The target was a ubiquitin-like domain-containing protein from Papaver.

Target sequence: MSGNPGEATEHAGFISLKIKSNDGIEVFFWTKRNIKLLKLMIAYCDRKELDINTIVFLMDGTAIKAEQTPDELQLEDGDEIDAFEQQI

Starting nanobody binder, numbered sequentially along the chain: QVQLVESGGGLVQAGGSLRLSCAASERTSDINIMGWFRQAPGKEREFVAAIDLEDSKKDYADSVKGRFTISRDNNKNTISLQMNSLKPEDTAVYYCAANSDGVVDRDKFDSAHWGQGTQVTVSS

This is the structural model for those sequences.
């Protein structure tokens, strides 16, 4: 039986996520389902040369938190995330 | 350090088939995803296909869906791309790529290891 608690989660595969902003350009990422979404947010901001501290990420209008994972949010292949620049 | 070697390119008539292979010099245990990109003369490099090395989940560019099949050889550190129903617009240098990150930009494969490329030419 290979059901050891820690090892089952280490085999999480990727899902394809789409991030778009009000410029209409979509950026596609493969993201491991058990990785913290902070890493996705960093990758997006690096790609777009943005300051991560100024960006809010939304899924269906609800803010995504950096400590959450795709599995916790039950994200699926092709899901869309909206990125908005937030002024202080 | 991973080194990638492509093979299987060549000249083929439209409607024909080719099979590309990519061998990694080391185990793929550090690598999460491998894939194929291509670059035609005067164009930017574009995504073709990828395979998740954990669960063999596959993804393809729309332009090749139904014609190309990516696969992994579990006995070797090798992935393959079976290309059927080839068209002149498939003519390009095909590159193998490997990425060890948990987040991978599909269109860039940033921080990937890249092969030298193999030429595929499809004549009409």

All structures and binding changes here were predicted by computation, and none was checked by measurement.

Step 1 changed the binder's Val103 to Gln and Arg106 to Val, both in CDR3, and brought a large loss in predicted affinity. Val103 had rested against target Phe29, Lys39 and Leu40, while Arg106 had lain along Phe28 and Trp30, with a backbone hydrogen bond to Phe28. The variant could not be placed reliably on the target. A polar amide may have suited the greasy patch poorly, or valine may have been too short to stand in for arginine.

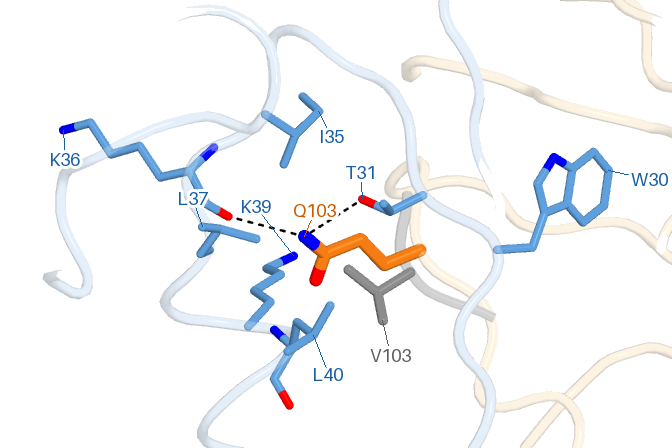
Val103 to Gln near target Ile35, Lys39 and Leu40, with the old side chain gray, the new one orange and target residues blue. Throughout, dashed lines are the polar contacts of just the one model drawn; a bond that most other predictions lack is treated as absent in the text.

In step 2, the Gly102 to Asp variant was predicted to engage the target more strongly than the parent, and it became the new parent. Glycine had offered only a backbone hydrogen bond to target Lys32. Aspartate kept that bond, leaned against Lys32 and Ile35, and formed a salt bridge with Lys39. Giving this CDR3 position a side chain apparently outweighed some lost contact with target Trp30 elsewhere.

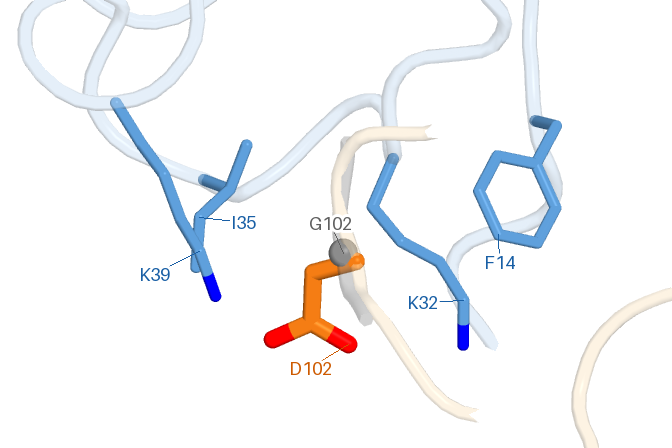
Gly102 to Asp, with target Lys32, Ile35 and Lys39.

Step 3, Lys57 to His in CDR2, conferred essentially no change in predicted binding, and the parent was retained. Lysine had formed a salt bridge with target Asp77. Histidine hydrogen-bonded to that residue instead and also touched Trp30, which seemed an even trade.

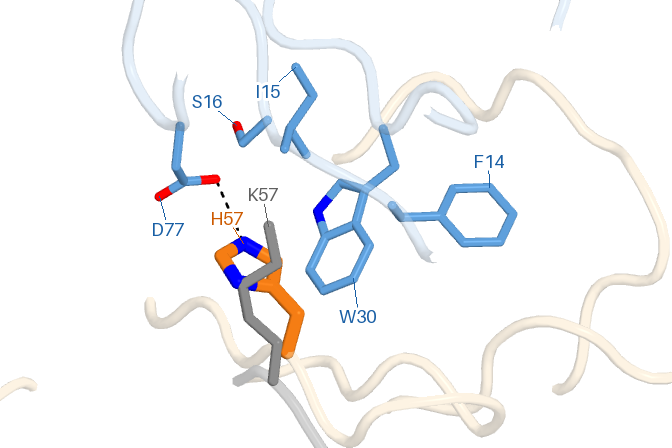
Lys57 to His, with target Trp30 and Asp77.

In step 4, the variant with Asp52 to Ser and Asp102 to Pro was predicted to bind about as well as the parent, which stayed. In CDR2, Ser52 still touched target Trp30 but lost Phe14, including a hydrogen bond to its backbone. Pro102 kept the backbone bond to target Lys32 and lay against Lys32, Ile35 and Lys39 without a salt bridge. Neither acid appeared essential, although the two replacements could have offset each other.

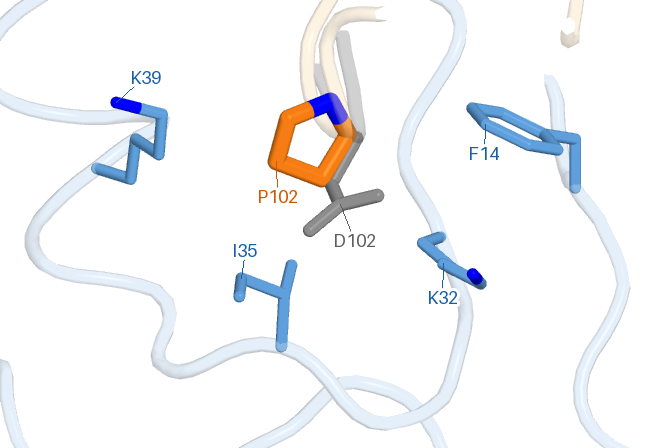
Asp102 to Pro, with target Lys32, Ile35 and Lys39.

In step 5, the binder took on Arg106 to Tyr, and its modelled engagement was severely impaired, so the replacement was dropped. Tyrosine preserved both the backbone bond to target Phe28 and the contact with Phe28 and Trp30. The binder's Asp52 drew away from target Phe14 and Trp30, but new salt bridges appeared elsewhere, and the contacts did not explain so large a loss.

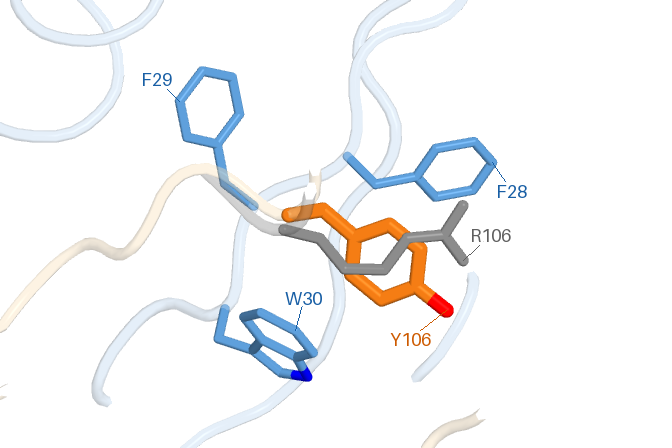
Arg106 to Tyr, with target Phe28, Phe29 and Trp30.

Step 6 combined Lys57 to Arg with Val104 to Ile, and the interface was computed to bind much as before, leaving the parent in place. Arg57 maintained the salt bridge with target Asp77 and hydrogen-bonded to the backbone of Phe14. In CDR3, Ile104 kept valine's contact with target Phe14 and its backbone bond to Trp30, and added contact with Trp30. Both replacements conserved the original chemistry, which probably explained why they were tolerated.

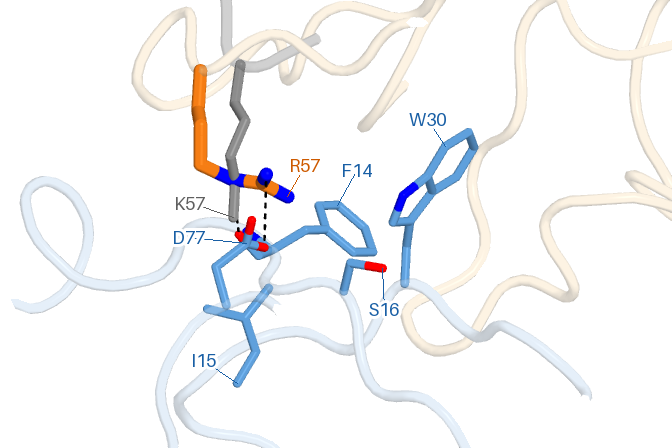
Lys57 to Arg, with target Phe14, Trp30 and Asp77.

Step 7 introduced Lys58 to Thr and Val103 to Leu, giving a gain in predicted affinity, and both were carried forward. Position 58 in CDR2 only grazed target Trp30 with either side chain. Leu103 kept valine's contacts with target Phe29, Lys39 and Leu40 and extended to Thr31 and Ile35. The binder's Lys108 also no longer sat close to the like charge of target Arg47. Better filling of the largely hydrophobic patch was a plausible cause, but neither replacement was tested alone.

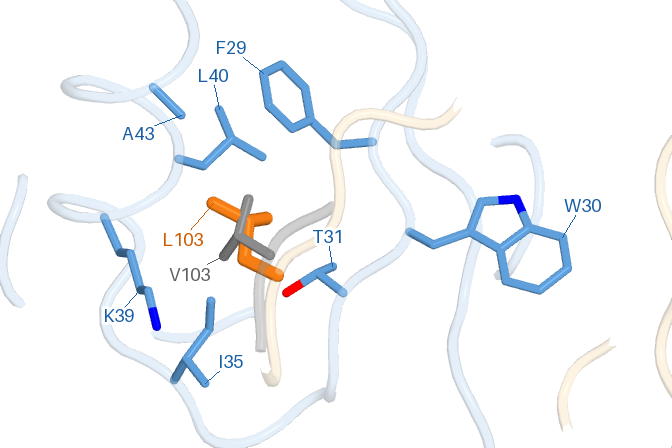
Val103 to Leu, with target Phe29, Thr31, Ile35, Lys39 and Leu40.

In step 8, the Asn32 to Gly variant was predicted to engage the target about as strongly as the parent and was not adopted. This CDR1 asparagine had rested against target Phe14, which glycine hardly reached. That contact apparently contributed little.

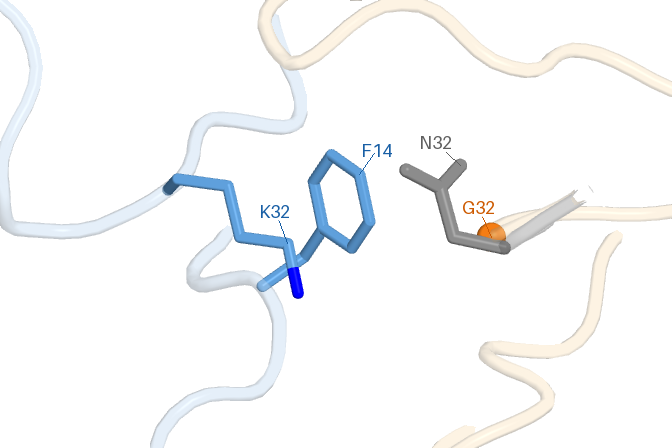
Asn32 to Gly, with target Phe14 and Lys32.

Step 9, Asp105 to Ser together with Asp107 to Leu, greatly diminished predicted binding, and both were discarded. Ser105 stayed against target Phe29 but exchanged a salt bridge with Arg47 for a hydrogen bond. Asp107 had only brushed target Phe28 and Arg47, and leucine made no lasting contact. Removing two CDR3 acids near a positive target residue may have been costly, though the pair could not show which mattered more.

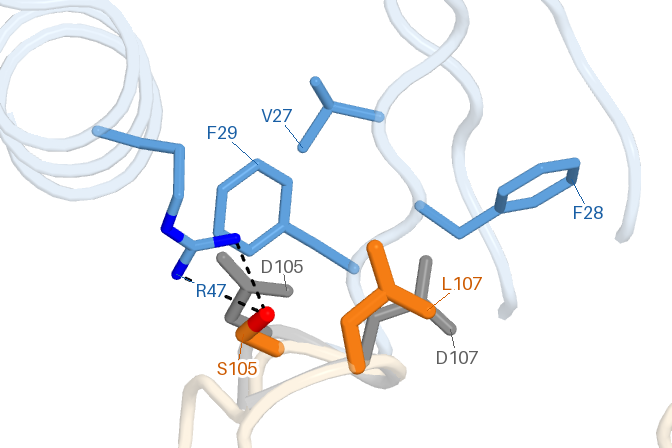
Asp105 to Ser and Asp107 to Leu, with target Phe28, Phe29 and Arg47.

In step 10, the Ala50 to Ser variant was predicted to bind worse than the parent and was set aside. Both side chains at this CDR2 position touched target Trp30. The binder's Phe47, Val104 and Phe109 gained contact with that tryptophan, while its Lys57 lost some with target Asp77. The contacts gave no clear explanation, but a hydroxyl may have suited the aromatic ring less well than a plain methyl group.

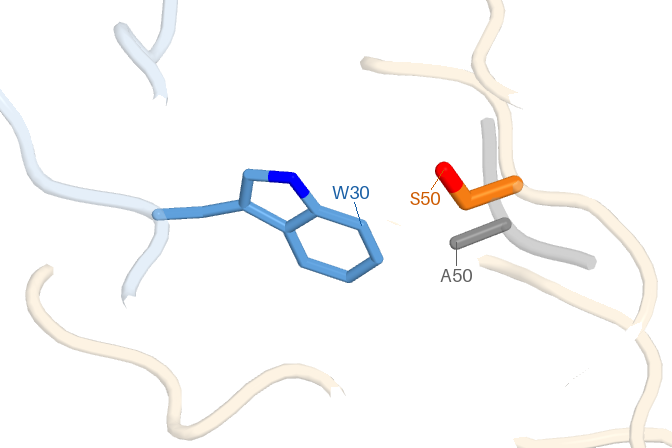
Ala50 to Ser, with target Trp30.

In step 11, the binder took on Asp52 to Glu, and its predicted engagement was preserved, with no change of parent. The longer acid gave up the hydrogen bond to the backbone of target Phe14 and lay against Phe14 and Trp30 instead. A salt bridge from binder Glu54 to target Lys32 also disappeared. As in step 4, the bond from position 52 seemed replaceable.

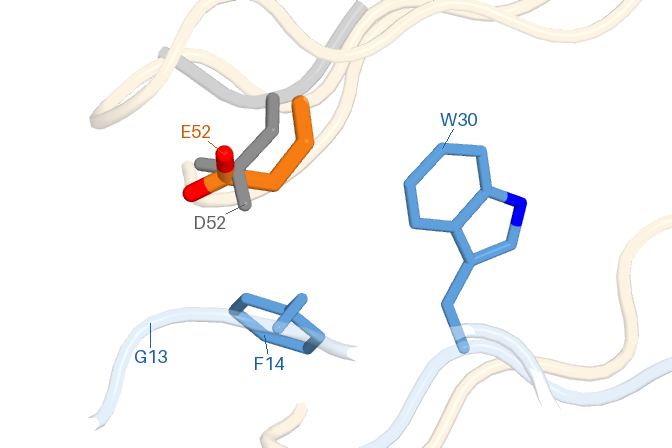
Asp52 to Glu, with target Gly13, Phe14 and Trp30.

Step 12 paired Asp59 to Tyr with Asp107 to Pro, and the interface was computed to bind far worse, so the parent stood. Asp59 in CDR2 had touched target Trp30, whereas Asp107 had been at the fringe of the interface. No dependable bound arrangement emerged for the variant, so there were no new contacts to compare. Proline restricts the backbone and might have distorted CDR3, but this step alone could not separate the replacements.

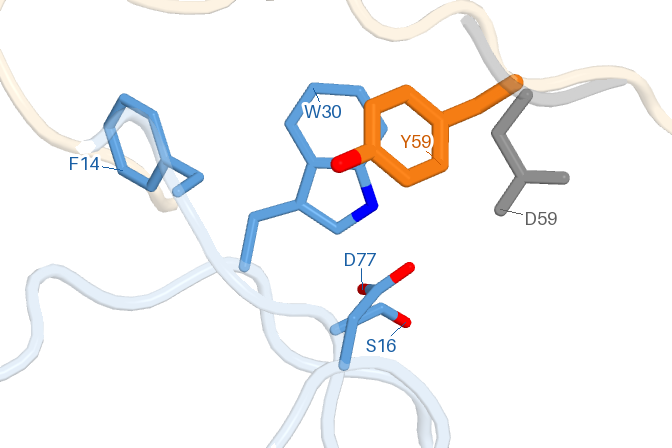
Asp59 to Tyr, with the variant laid onto the parent's pose beside target Ser16, Trp30 and Asp77.

Step 13 made Asp59 to Tyr alone, which brought a gain in predicted affinity and was carried forward. Tyrosine kept the contact with target Trp30, reached Ser16 and hydrogen-bonded to Asp77. Its ring plausibly covered more of this surface while presenting a hydrogen-bond donor to the target's acid. The result pointed to Pro107, alone or in combination, as the source of the loss in step 12.

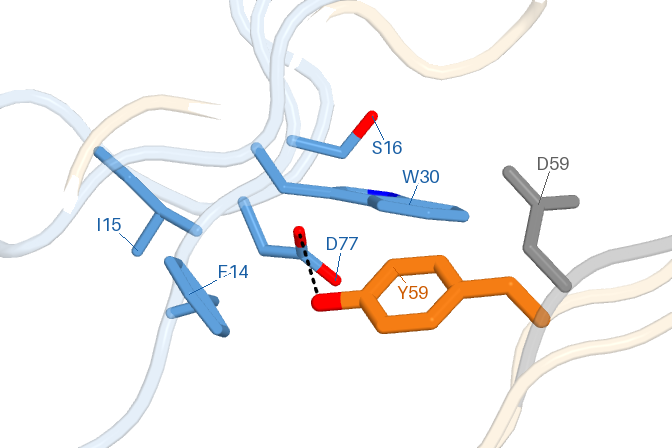
Asp59 to Tyr, with target Ser16, Trp30 and Asp77.

In step 14, the Tyr59 to Asn variant was predicted to engage the target less strongly than the parent, so tyrosine stayed. Asparagine touched target Trp30 but lost Ser16 and the hydrogen bond to Asp77. Because this neutral residue also fell short, tyrosine's advantage over aspartate probably came from its reach and ring, beyond simply removing a negative charge.

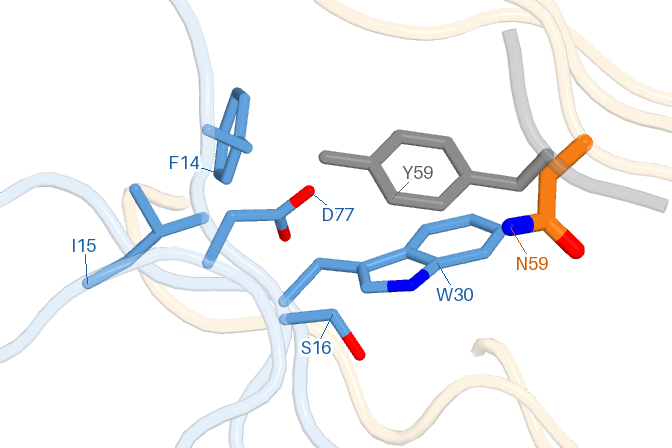
Tyr59 to Asn, with target Ser16, Trp30 and Asp77.

Step 15, Asp52 to Asn with Asp105 to Tyr, diminished predicted binding and was not kept. Asn52 retained the hydrogen bond to the backbone of target Phe14 but otherwise lost contact with it. Tyr105 spread over target Val27, Phe29 and Arg47 without the salt bridge to Arg47. Position 52 had tolerated earlier changes, so the missing bridge was the likelier cause, though it was not isolated.

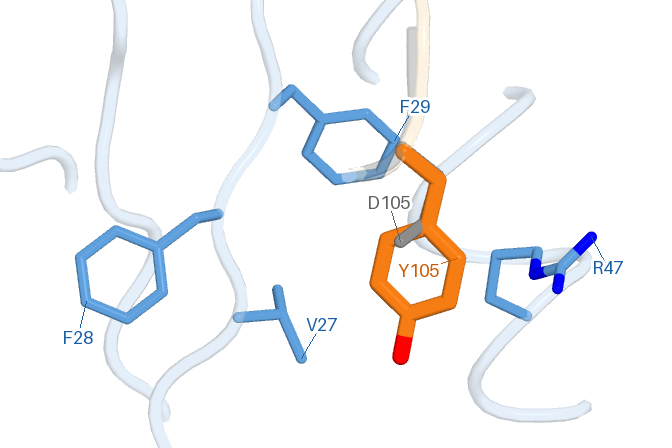
Asp105 to Tyr, with target Val27, Phe29 and Arg47.

In step 16, the Asp102 to Phe variant was predicted to bind about as well as the parent, and aspartate remained. Phenylalanine kept the backbone bond to target Lys32 and the contact with Lys32 and Ile35, while losing the salt bridge to Lys39. Together with the proline in step 4, this suggested that covering Lys32 and Ile35 mattered more here than carrying a charge.

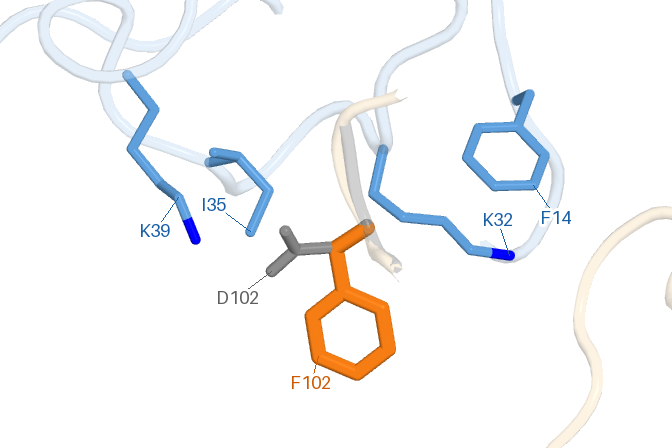
Asp102 to Phe, with target Lys32, Ile35 and Lys39.

In step 17, the binder took on Phe109 to Tyr, and its modelled engagement was severely impaired, so the parent was kept. This CDR3 phenylalanine had sat against target Trp30, and the variant yielded no trustworthy complex. The added hydroxyl may have lacked room or a polar partner, but there were no new contacts to confirm that.

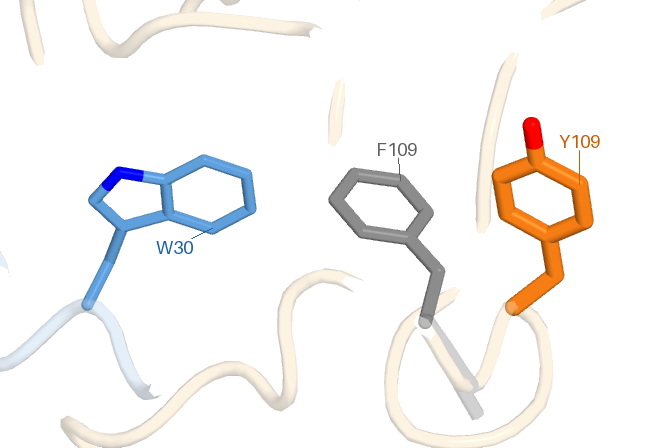
Phe109 to Tyr, with target Trp30.

With Asp107 to Thr in step 18, the interface was computed to bind far worse, and the replacement was dropped. Threonine touched target Arg47 and hydrogen-bonded to it, whereas aspartate had only skimmed Phe28 and Arg47, so direct contacts did not account for the loss. Every variant that replaced Asp107 fared much worse, and this one isolated the position. The aspartate may have supported the shape of CDR3 or the charge balance near target Arg47.

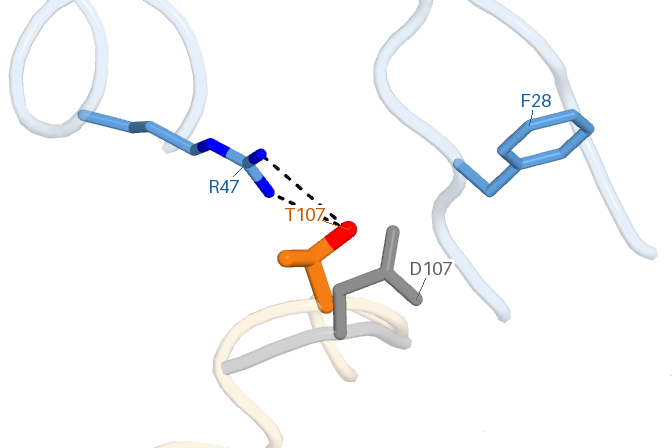
Asp107 to Thr, with target Phe28 and Arg47.

The best design overall came from step 13 and carried Lys58 to Thr, Asp59 to Tyr, Gly102 to Asp and Val103 to Leu. It was predicted to bind far better than the starting nanobody, with a confidently modelled interface.

Final sequence: QVQLVESGGGLVQAGGSLRLSCAASERTSDINIMGWFRQAPGKEREFVAAIDLEDSKTYYADSVKGRFTISRDNNKNTISLQMNSLKPEDTAVYYCAANSDDLVDRDKFDSAHWGQGTQVTVSS

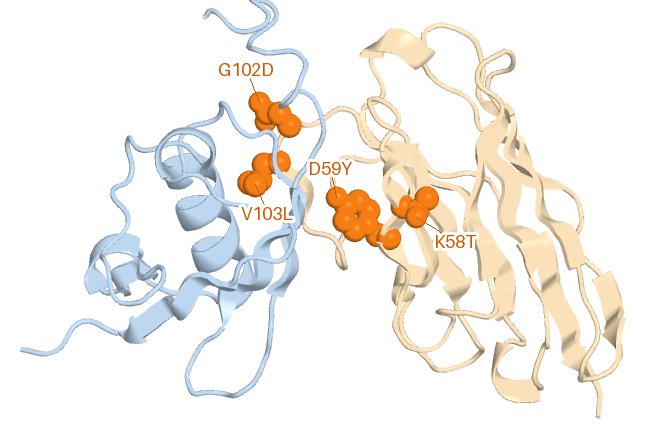
The final complex, with the target pale blue, the binder pale orange and side chains that differ from the start shown as orange spheres.

Overall, the predictions favored a binder that ran CDR3 along the target's Phe28 to Lys32 stretch, with backbone hydrogen bonds from positions 102, 104 and 106, and surrounded target Trp30 with largely nonpolar side chains. These included the binder's Ile33, Phe47, Ala50, Val104 and Phe109. Tyrosine was favored at 59, where it spanned target Trp30, Ser16 and Asp77. Position 102 did best with a side chain covering target Lys32 and Ile35, not necessarily an acid. Position 103 appeared to suit an aliphatic residue against target Phe29 and Leu40, with leucine in the best design. The predictions also favored keeping Arg106 along target Phe28 and Trp30, and Asp105 and Asp107 near target Arg47, although the evidence for Asp105 came only from paired replacements.

Binder positions 32, 52 and 57 were more forgiving, with lysine, arginine or histidine at 57 all able to pair with target Asp77. The predictions argued against adding a hydroxyl at 50 or 109, shortening Tyr59, putting tyrosine at 106, or replacing Asp107, however little it appeared to touch the target.